Designing a minibinder against a DUF2383 domain-containing protein

The target was a DUF2383 domain-containing protein from Sphingobacteriaceae, or possibly one domain of it: METSYQENYKKQLQRLESAVVKSQKKYIKASEQIESEEFRNLFHKYSDQRTTIINELNEAIRHLGGVSENRTEPEPGIHTSPGTKADIKKDQTVLETLRGSEQETLDVYDEVLQGSILEDFNLKTLLMSHRLTINEAYTDLDKRYFDLFKLSQPY

The starting design was an 84-residue minibinder: DDDDRRKEKMPEKRFLRRSLRNAQDEEDWIADFLNQYKQKKKDDDDDDDDDDEEANQQIRILRRKLSKLRKKIRKVERKIRALQ

The two are predicted to dock like this:
Amino acid sequence: METSYQENYKKQLQRLESAVVKSQKKYIKASEQIESEEFRNLFHKYSDQRTTIINELNEAIRHLGGVSENRTEPEPGIHTSPGTKADIKKDQTVLETLRGSEQETLDVYDEVLQGSILEDFNLKTLLMSHRLTINEAYTDLDKRYFDLFKLSQPY
Amino acid sequence: DDDDRRKEKMPEKRFLRRSLRNAQDEEDWIADFLNQYKQKKKDDDDDDDDDDEEANQQIRILRRKLSKLRKKIRKVERKIRALQ
Repeated sequence: METSYQENYKKQLQRLESAVVKSQKKYIKASEQIESEEFRNLFHKYSDQRTTIINELNEAIRHLGGVSENRTEPEPGIHTSPGTKADIKKDQTVLETLRGSEQETLDVYDEVLQGSILEDFNLKTLLMSHRLTINEAYTDLDKRYFDLFKLSQPY
Repeated sequence: DDDDRRKEKMPEKRFLRRSLRNAQDEEDWIADFLNQYKQKKKDDDDDDDDDDEEANQQIRILRRKLSKLRKKIRKVERKIRALQ
């Protein structure tokens, strides 16, 4: 007999997975739009971290219900957005967008963690680990935005 | 040109305040989690958990992160004060 609270926990983990998938896609898209090789490499790194988080969420969902996930790994298409060459203002906009996306993901994690979806310490620790990883990216993006802002002001 | 100095200090001060708030939020999350774990262990006093070593290792990791985070908070607070 399935329990309704296990169904609710599964739904909450699926909410988290959906948010992280959106974040991963934004990093991939940003890496295609950015001219800076340093930022392109950074966005690939953060996208890879999101892939790891997605896989861990899928495993947790599977253990709760034994249900196959419907999420396919986002495949970065060969679709290169018709890119304009990046300038500092475009790069700042990209960084600001990614920071906003990470804040949205953090908000979902905070809501789920406040709800105490399980007493399983290992599950709570996993979600806290995800939150820490995402928060480090948020903080790094904010610093890089600030660094670019300083470069755009020399007179 | 005090206006140029004010422009530079205002964005840096704003960044540092955001960094401080974010670090303080993370500190609260970790500290609350560690407190909840400690209370759960005290309430389950008769629980025979020889398997607690994996959980204890994670707790040690979180305590180390908390210590580093508190040092970061003090450093950021000093930087904000220096911009007064």

The site was a helical surface running from a hydrophobic patch (target L113, F121, M128 and L132) through a more polar middle (target R131, N135, T139 and D142) to the rings of target F146 and F149. The binder's first helix lay along it, with its second helix mostly to one side. All structures and binding effects described here were predicted by computation, not measured. Mutations always refer to the binder, and each variant was made from the best design so far.

The first variant combined F15M and E26Q, and the modelled interface deteriorated. Methionine kept the ring's contacts with target D142, K143 and F146, while glutamine hydrogen-bonded to target R131 instead of N135. Binder N22 also let go of target Y138 and T139, suggesting a disturbance of the polar middle.

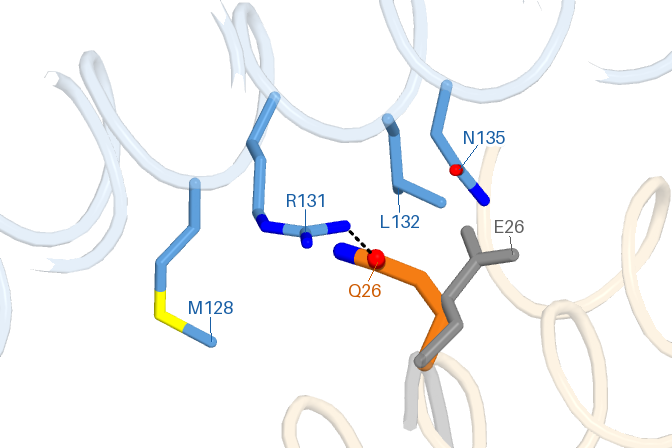
E26Q is shown with the old side chain in gray, the new in orange, and target M128, R131, L132 and N135 in blue. These views use one predicted model apiece and draw its polar contacts as dashes; the text follows the consensus of the predictions, so the two can differ.

With E8K and I30M, the interface also deteriorated. Binder position 8 had no stable contact either way, but methionine only grazed target L132, against which isoleucine had packed. That loosening may explain the loss.

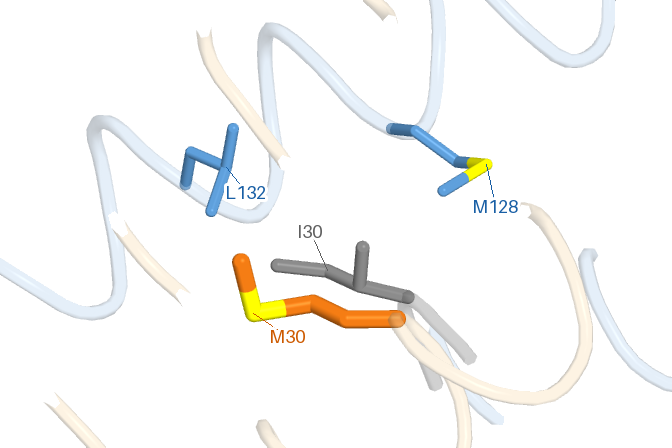
I30M is shown with target M128 and L132.

E12S with K72D brought a large deterioration. Binder E12 had rested on target F146, and binder K72, in the second helix, had only brushed target T139. The variant could not be placed reliably, leaving no new contacts to interpret.

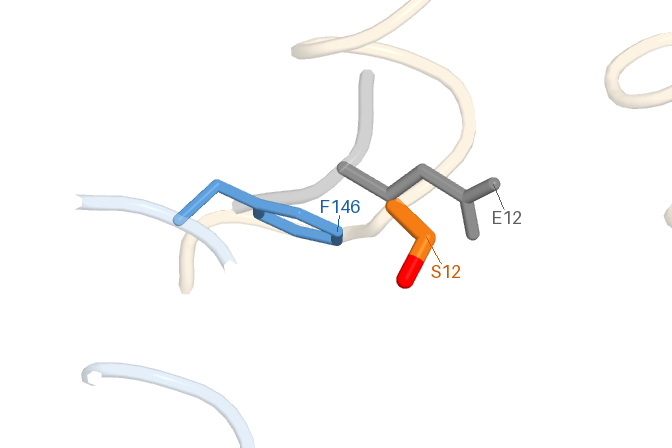
E12S is shown beside target F146.

Pairing F15L with Q36R made the modelled interface deteriorate sharply, again without a dependable pose. Leucine removed the ring that had covered target D142, K143 and F146, and arginine put a positive charge near target K124. Either could have hurt.

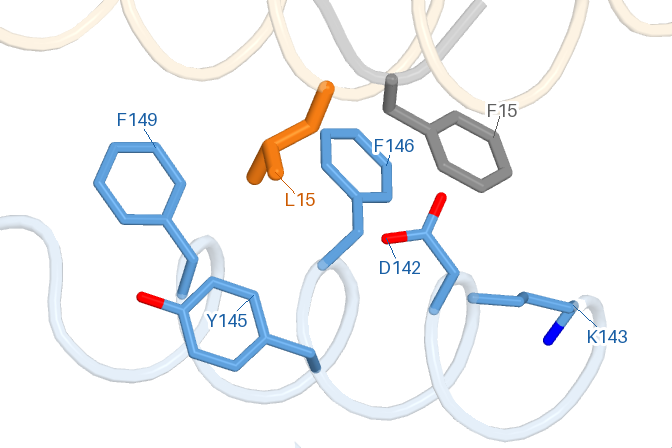
F15L is shown with target D142, K143 and F146.

E26V, L62V and K72Q together caused another large deterioration, and the binder's placement was uncertain. Valine could not keep the glutamate's hydrogen bond to target N135, while binder L62 and K72 had only skimmed target L132 and T139, respectively. The effects could not be separated.

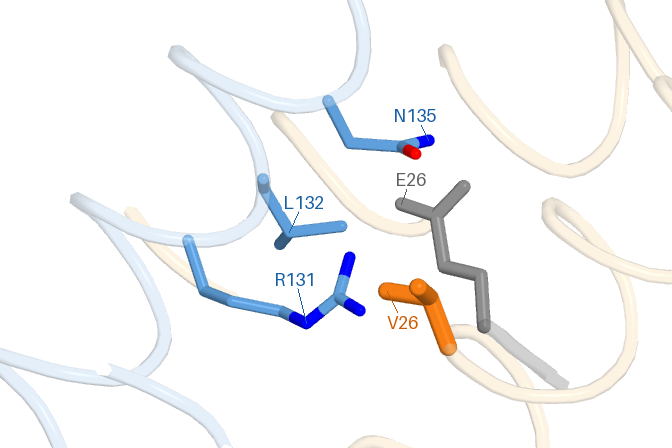
E26V is shown with target R131, L132 and N135.

Next came F15Y and D25K, and the modelled interface improved. Tyrosine preserved the aromatic packing against target D142, K143 and F146. Binder D25 had lacked a stable partner, whereas lysine formed a salt bridge with target D110, despite the nearby positive charge of target R131. The new charge pair was a plausible source of the gain, though neither mutation was tested alone. Both were carried forward.

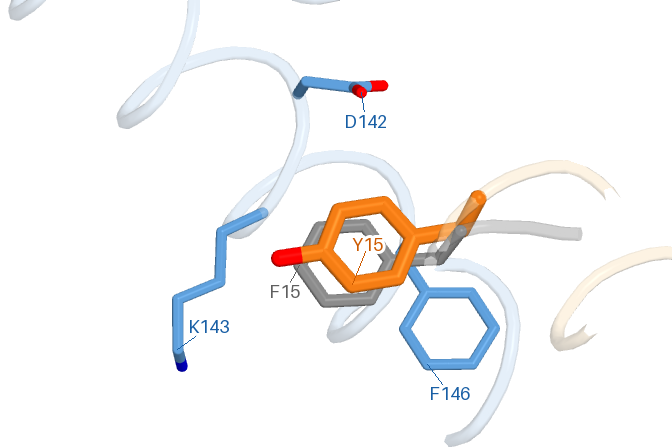
F15Y is shown with target D142, K143 and F146.

W29F, D51Q and D52R improved the interface further. Tryptophan had hydrogen-bonded to target D110 and touched Q114; the smaller phenylalanine gave these up, kept target L113, M128 and R131, and added L132. Binder F33, Q36 and Y37 gained packing nearby, although binder N22 lost its hydrogen bonds. Binder positions 51 and 52 made no lasting contact, so perhaps the smaller ring let the helix settle onto the hydrophobic patch. All three mutations were kept.

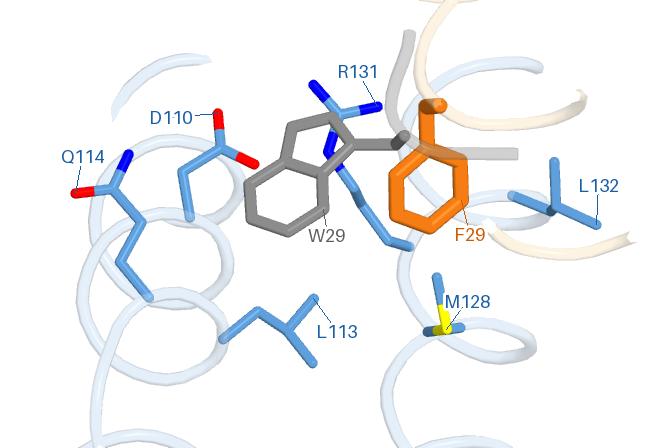
W29F is shown with target D110, L113, M128, R131 and L132.

When E12I and N22W were introduced, the modelled interface deteriorated. Isoleucine still met target F146. Where asparagine had grazed target Y138, tryptophan packed against Q103, L106 and Y138 and hydrogen-bonded to N135. However, the binder shifted, and its F29 and F33 lost target L132. The new contacts apparently did not repay that loss.

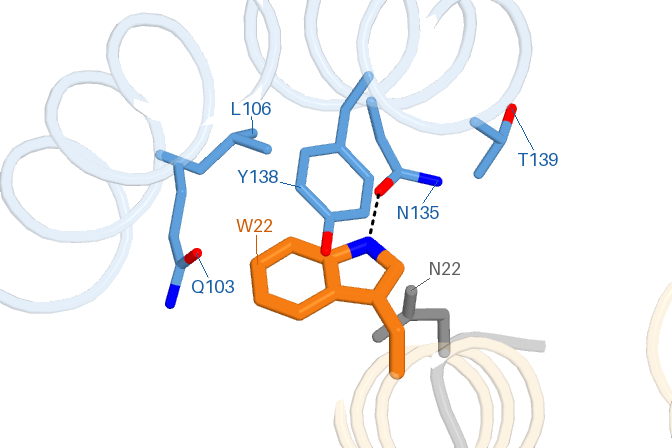
N22W is shown with target Q103, L106, N135 and Y138.

E12P with K72Q produced a large deterioration. Both positions kept their contacts, but the binder moved, its F29 and F33 again leaving target L132 and its P11 leaving target F149. A second proline beside binder P11 could have distorted the helix, although K72Q remained a suspect too.

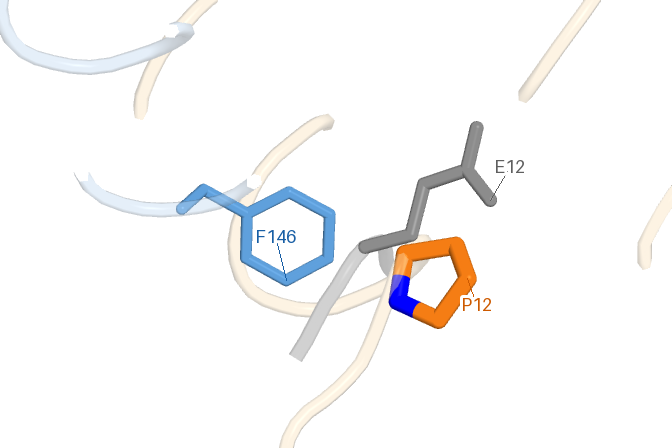
E12P is shown by target F146, with the old binder laid onto the new pose.

D2G and D32N left the modelled interface essentially unchanged and were not kept. Binder position 2 had no stable partner, and position 32 lost only a faint contact with target K124.

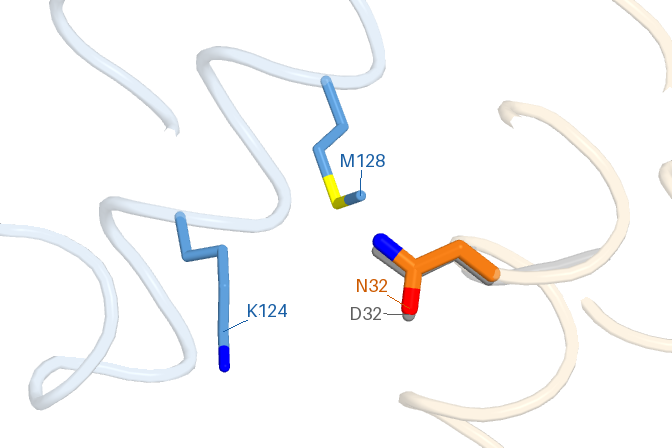
D32N is shown with target K124 and M128.

With P11E and Q36V, the interface improved. Proline had by then packed only against target F149, whereas glutamate reached F146 as well. Valine gave up the glutamine's hydrogen bond to target K124 but spread its packing from K124 to F121 and M128. A more regular helix and fuller cover of the hydrophobic patch were both reasonable explanations. Both mutations joined the best design so far.

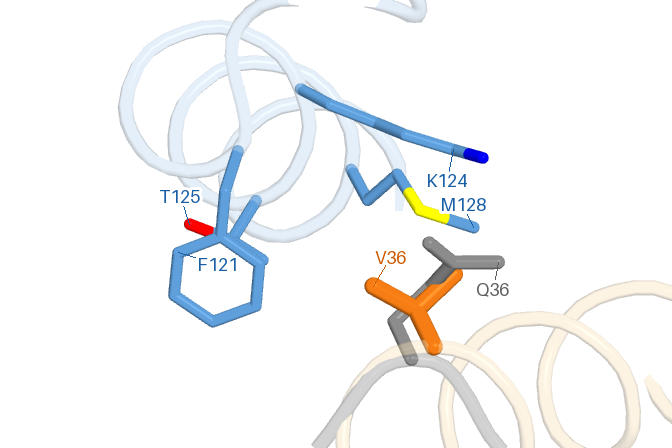
Q36V is shown with target F121, K124, T125 and M128.

E8L and K40Y made no appreciable difference. Leucine added target K150 to the glutamate's contact with F149, and tyrosine lay against target F121 as lysine had. Neither was retained.

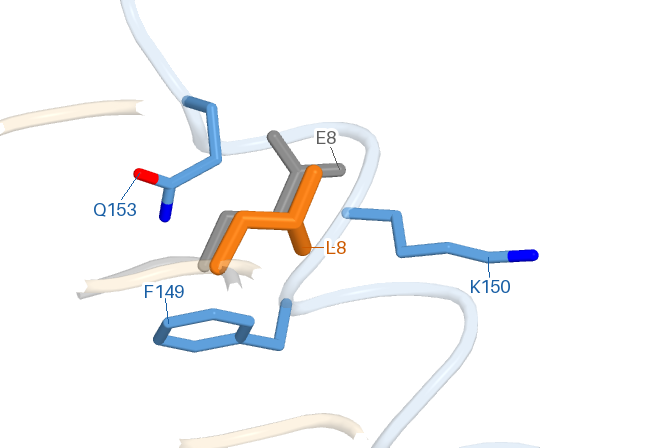
E8L is shown with target F149, K150 and Q153.

After E12L and I30Q, the modelled interface held steady, and the variant was set aside. The new side chains still met target F146 and L132, respectively, though binder F29 lost target L113. Both positions seemed able to pack with either a polar or a nonpolar residue.

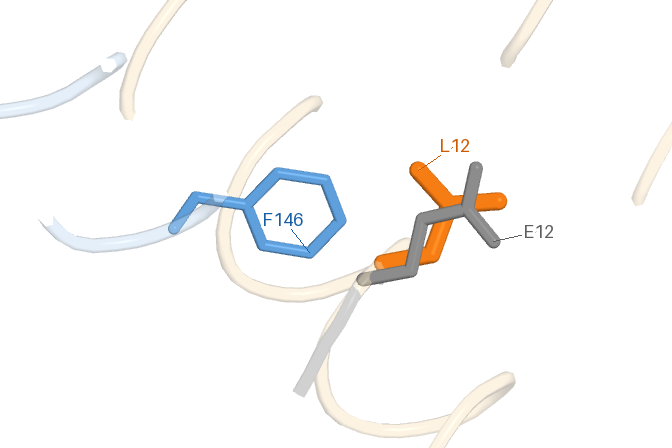
E12L is shown beside target F146.

Combining E26V with K40Y left the interface about level, so neither was adopted. Tyrosine stayed on target F121, while valine lost the salt bridge to target R131 and the hydrogen bond to N135. These bonds may have been worth little, as often happens when water competes for polar groups. This also cast doubt on E26V as the cause of the earlier large deterioration, although the surrounding design had since changed.

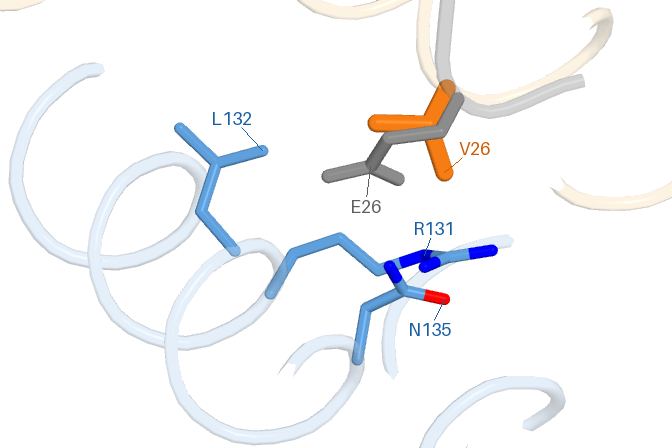
E26V is shown with target R131, L132 and N135.

K7V with E8L was likewise neutral and went no further. Binder position 7 only skimmed target F149 before and after, and the leucine's added contact with target K150 again brought no evident benefit.

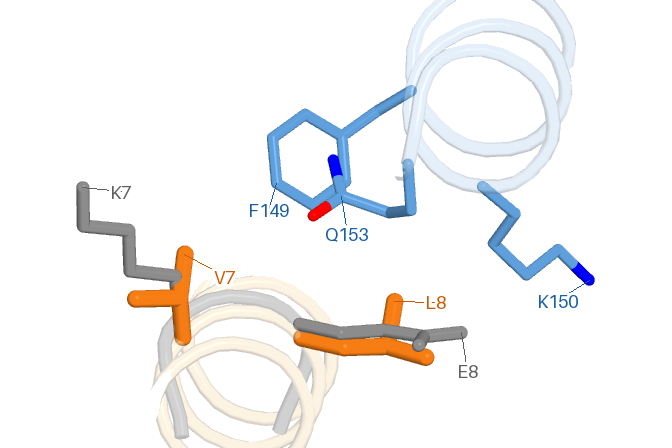
K7V and E8L are shown with target F149, K150 and Q153.

Under D4G and K40Y, the modelled interface stayed much the same, and the best design so far stood. Glycine brushed target Q153, as aspartate had, and also P154. Tyrosine once more simply replaced lysine against target F121.

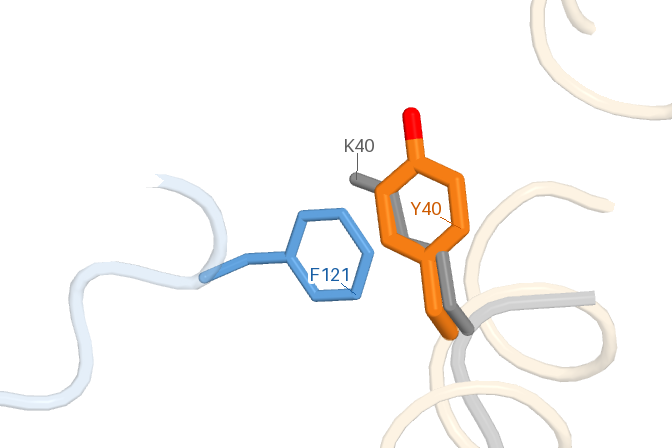
K40Y is shown beside target F121.

Y15D and F29D made the interface deteriorate severely. Binder D15 kept only glancing contacts with target F146 and K150, and binder D29 exchanged its predecessor's packing on target L113, M128, R131 and L132 for a salt bridge to R131. Binder E11, E12 and R18 lost packing too. A charge pair apparently could not make up for removing both rings.

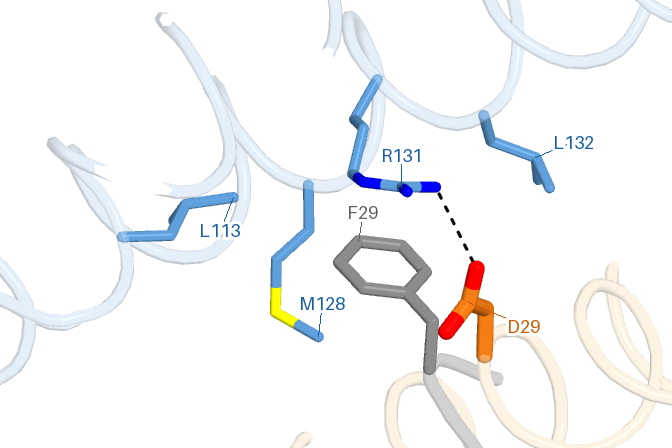
F29D is shown with target L113, M128, R131 and L132.

D2G, D32E and E77R had little net effect and were dropped. The longer glutamate packed against target M128, which aspartate had scarcely reached, while binder positions 2 and 77 still had no stable contact.

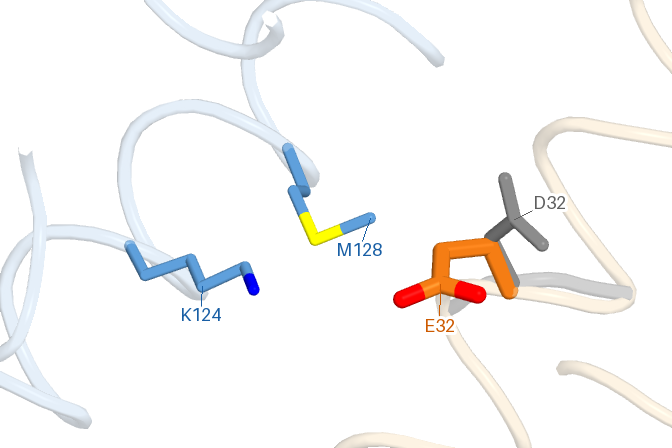
D32E is shown with target K124 and M128.

With E26D, V36F and K40H, the modelled interface deteriorated. Aspartate kept the polar bonds to target R131 and N135 but no longer packed against N135, and histidine stayed on target F121. Phenylalanine lost the valine's contact with target M128, and binder F33 lost target S129. The ring may have been too bulky there, though it was not tested alone.

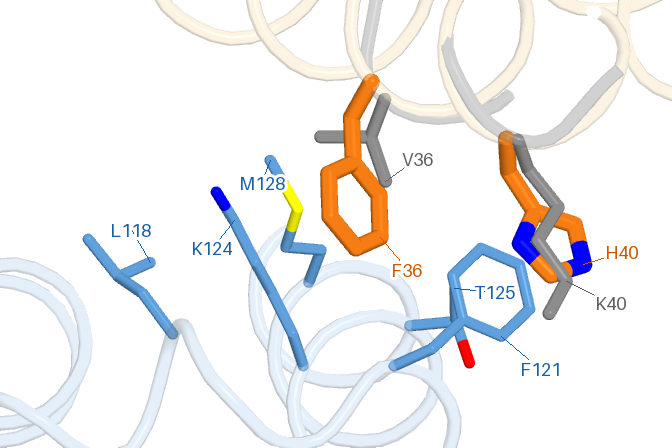
V36F and K40H are shown with target F121, K124, T125 and M128.

The best design overall carried P11E, F15Y, D25K, W29F, Q36V, D51Q and D52R. Its interface was modelled with confidence and was greatly improved over the start. Its sequence was: DDDDRRKEKMEEKRYLRRSLRNAQKEEDFIADFLNVYKQKKKDDDDDDDDQREEANQQIRILRRKLSKLRKKIRKVERKIRALQ

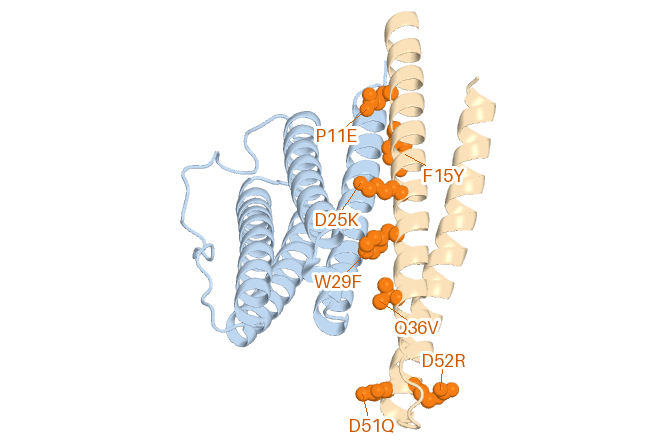
The final complex is shown with the target in pale blue, the binder in pale orange, and side chains that differ from the start as orange spheres.

For this target, the predictions favored a helix anchored toward both ends of the site. One anchor was an aromatic ring at binder position 15, against target D142, K143 and F146, with binder E11 reaching target F146 and F149. The other was a hydrophobic row of binder F29, F33, a compact V36 and Y37, spread over target L113, F121, M128 and L132. Between them, the favored designs paired binder K25 with target D110. Because mutations always came in groups, these individual roles remained inferences.

Binder positions 8, 32 and 40 tolerated several substitutions without predicted gain. The predictions disfavored variants that removed the anchoring rings, put large rings at binder position 22 or 36, or shifted the helix off target L132, as the one with proline at binder position 12 did. Every variant that replaced binder K72 also deteriorated greatly, so keeping that lysine was the cautious choice, although its faint contact offered no explanation.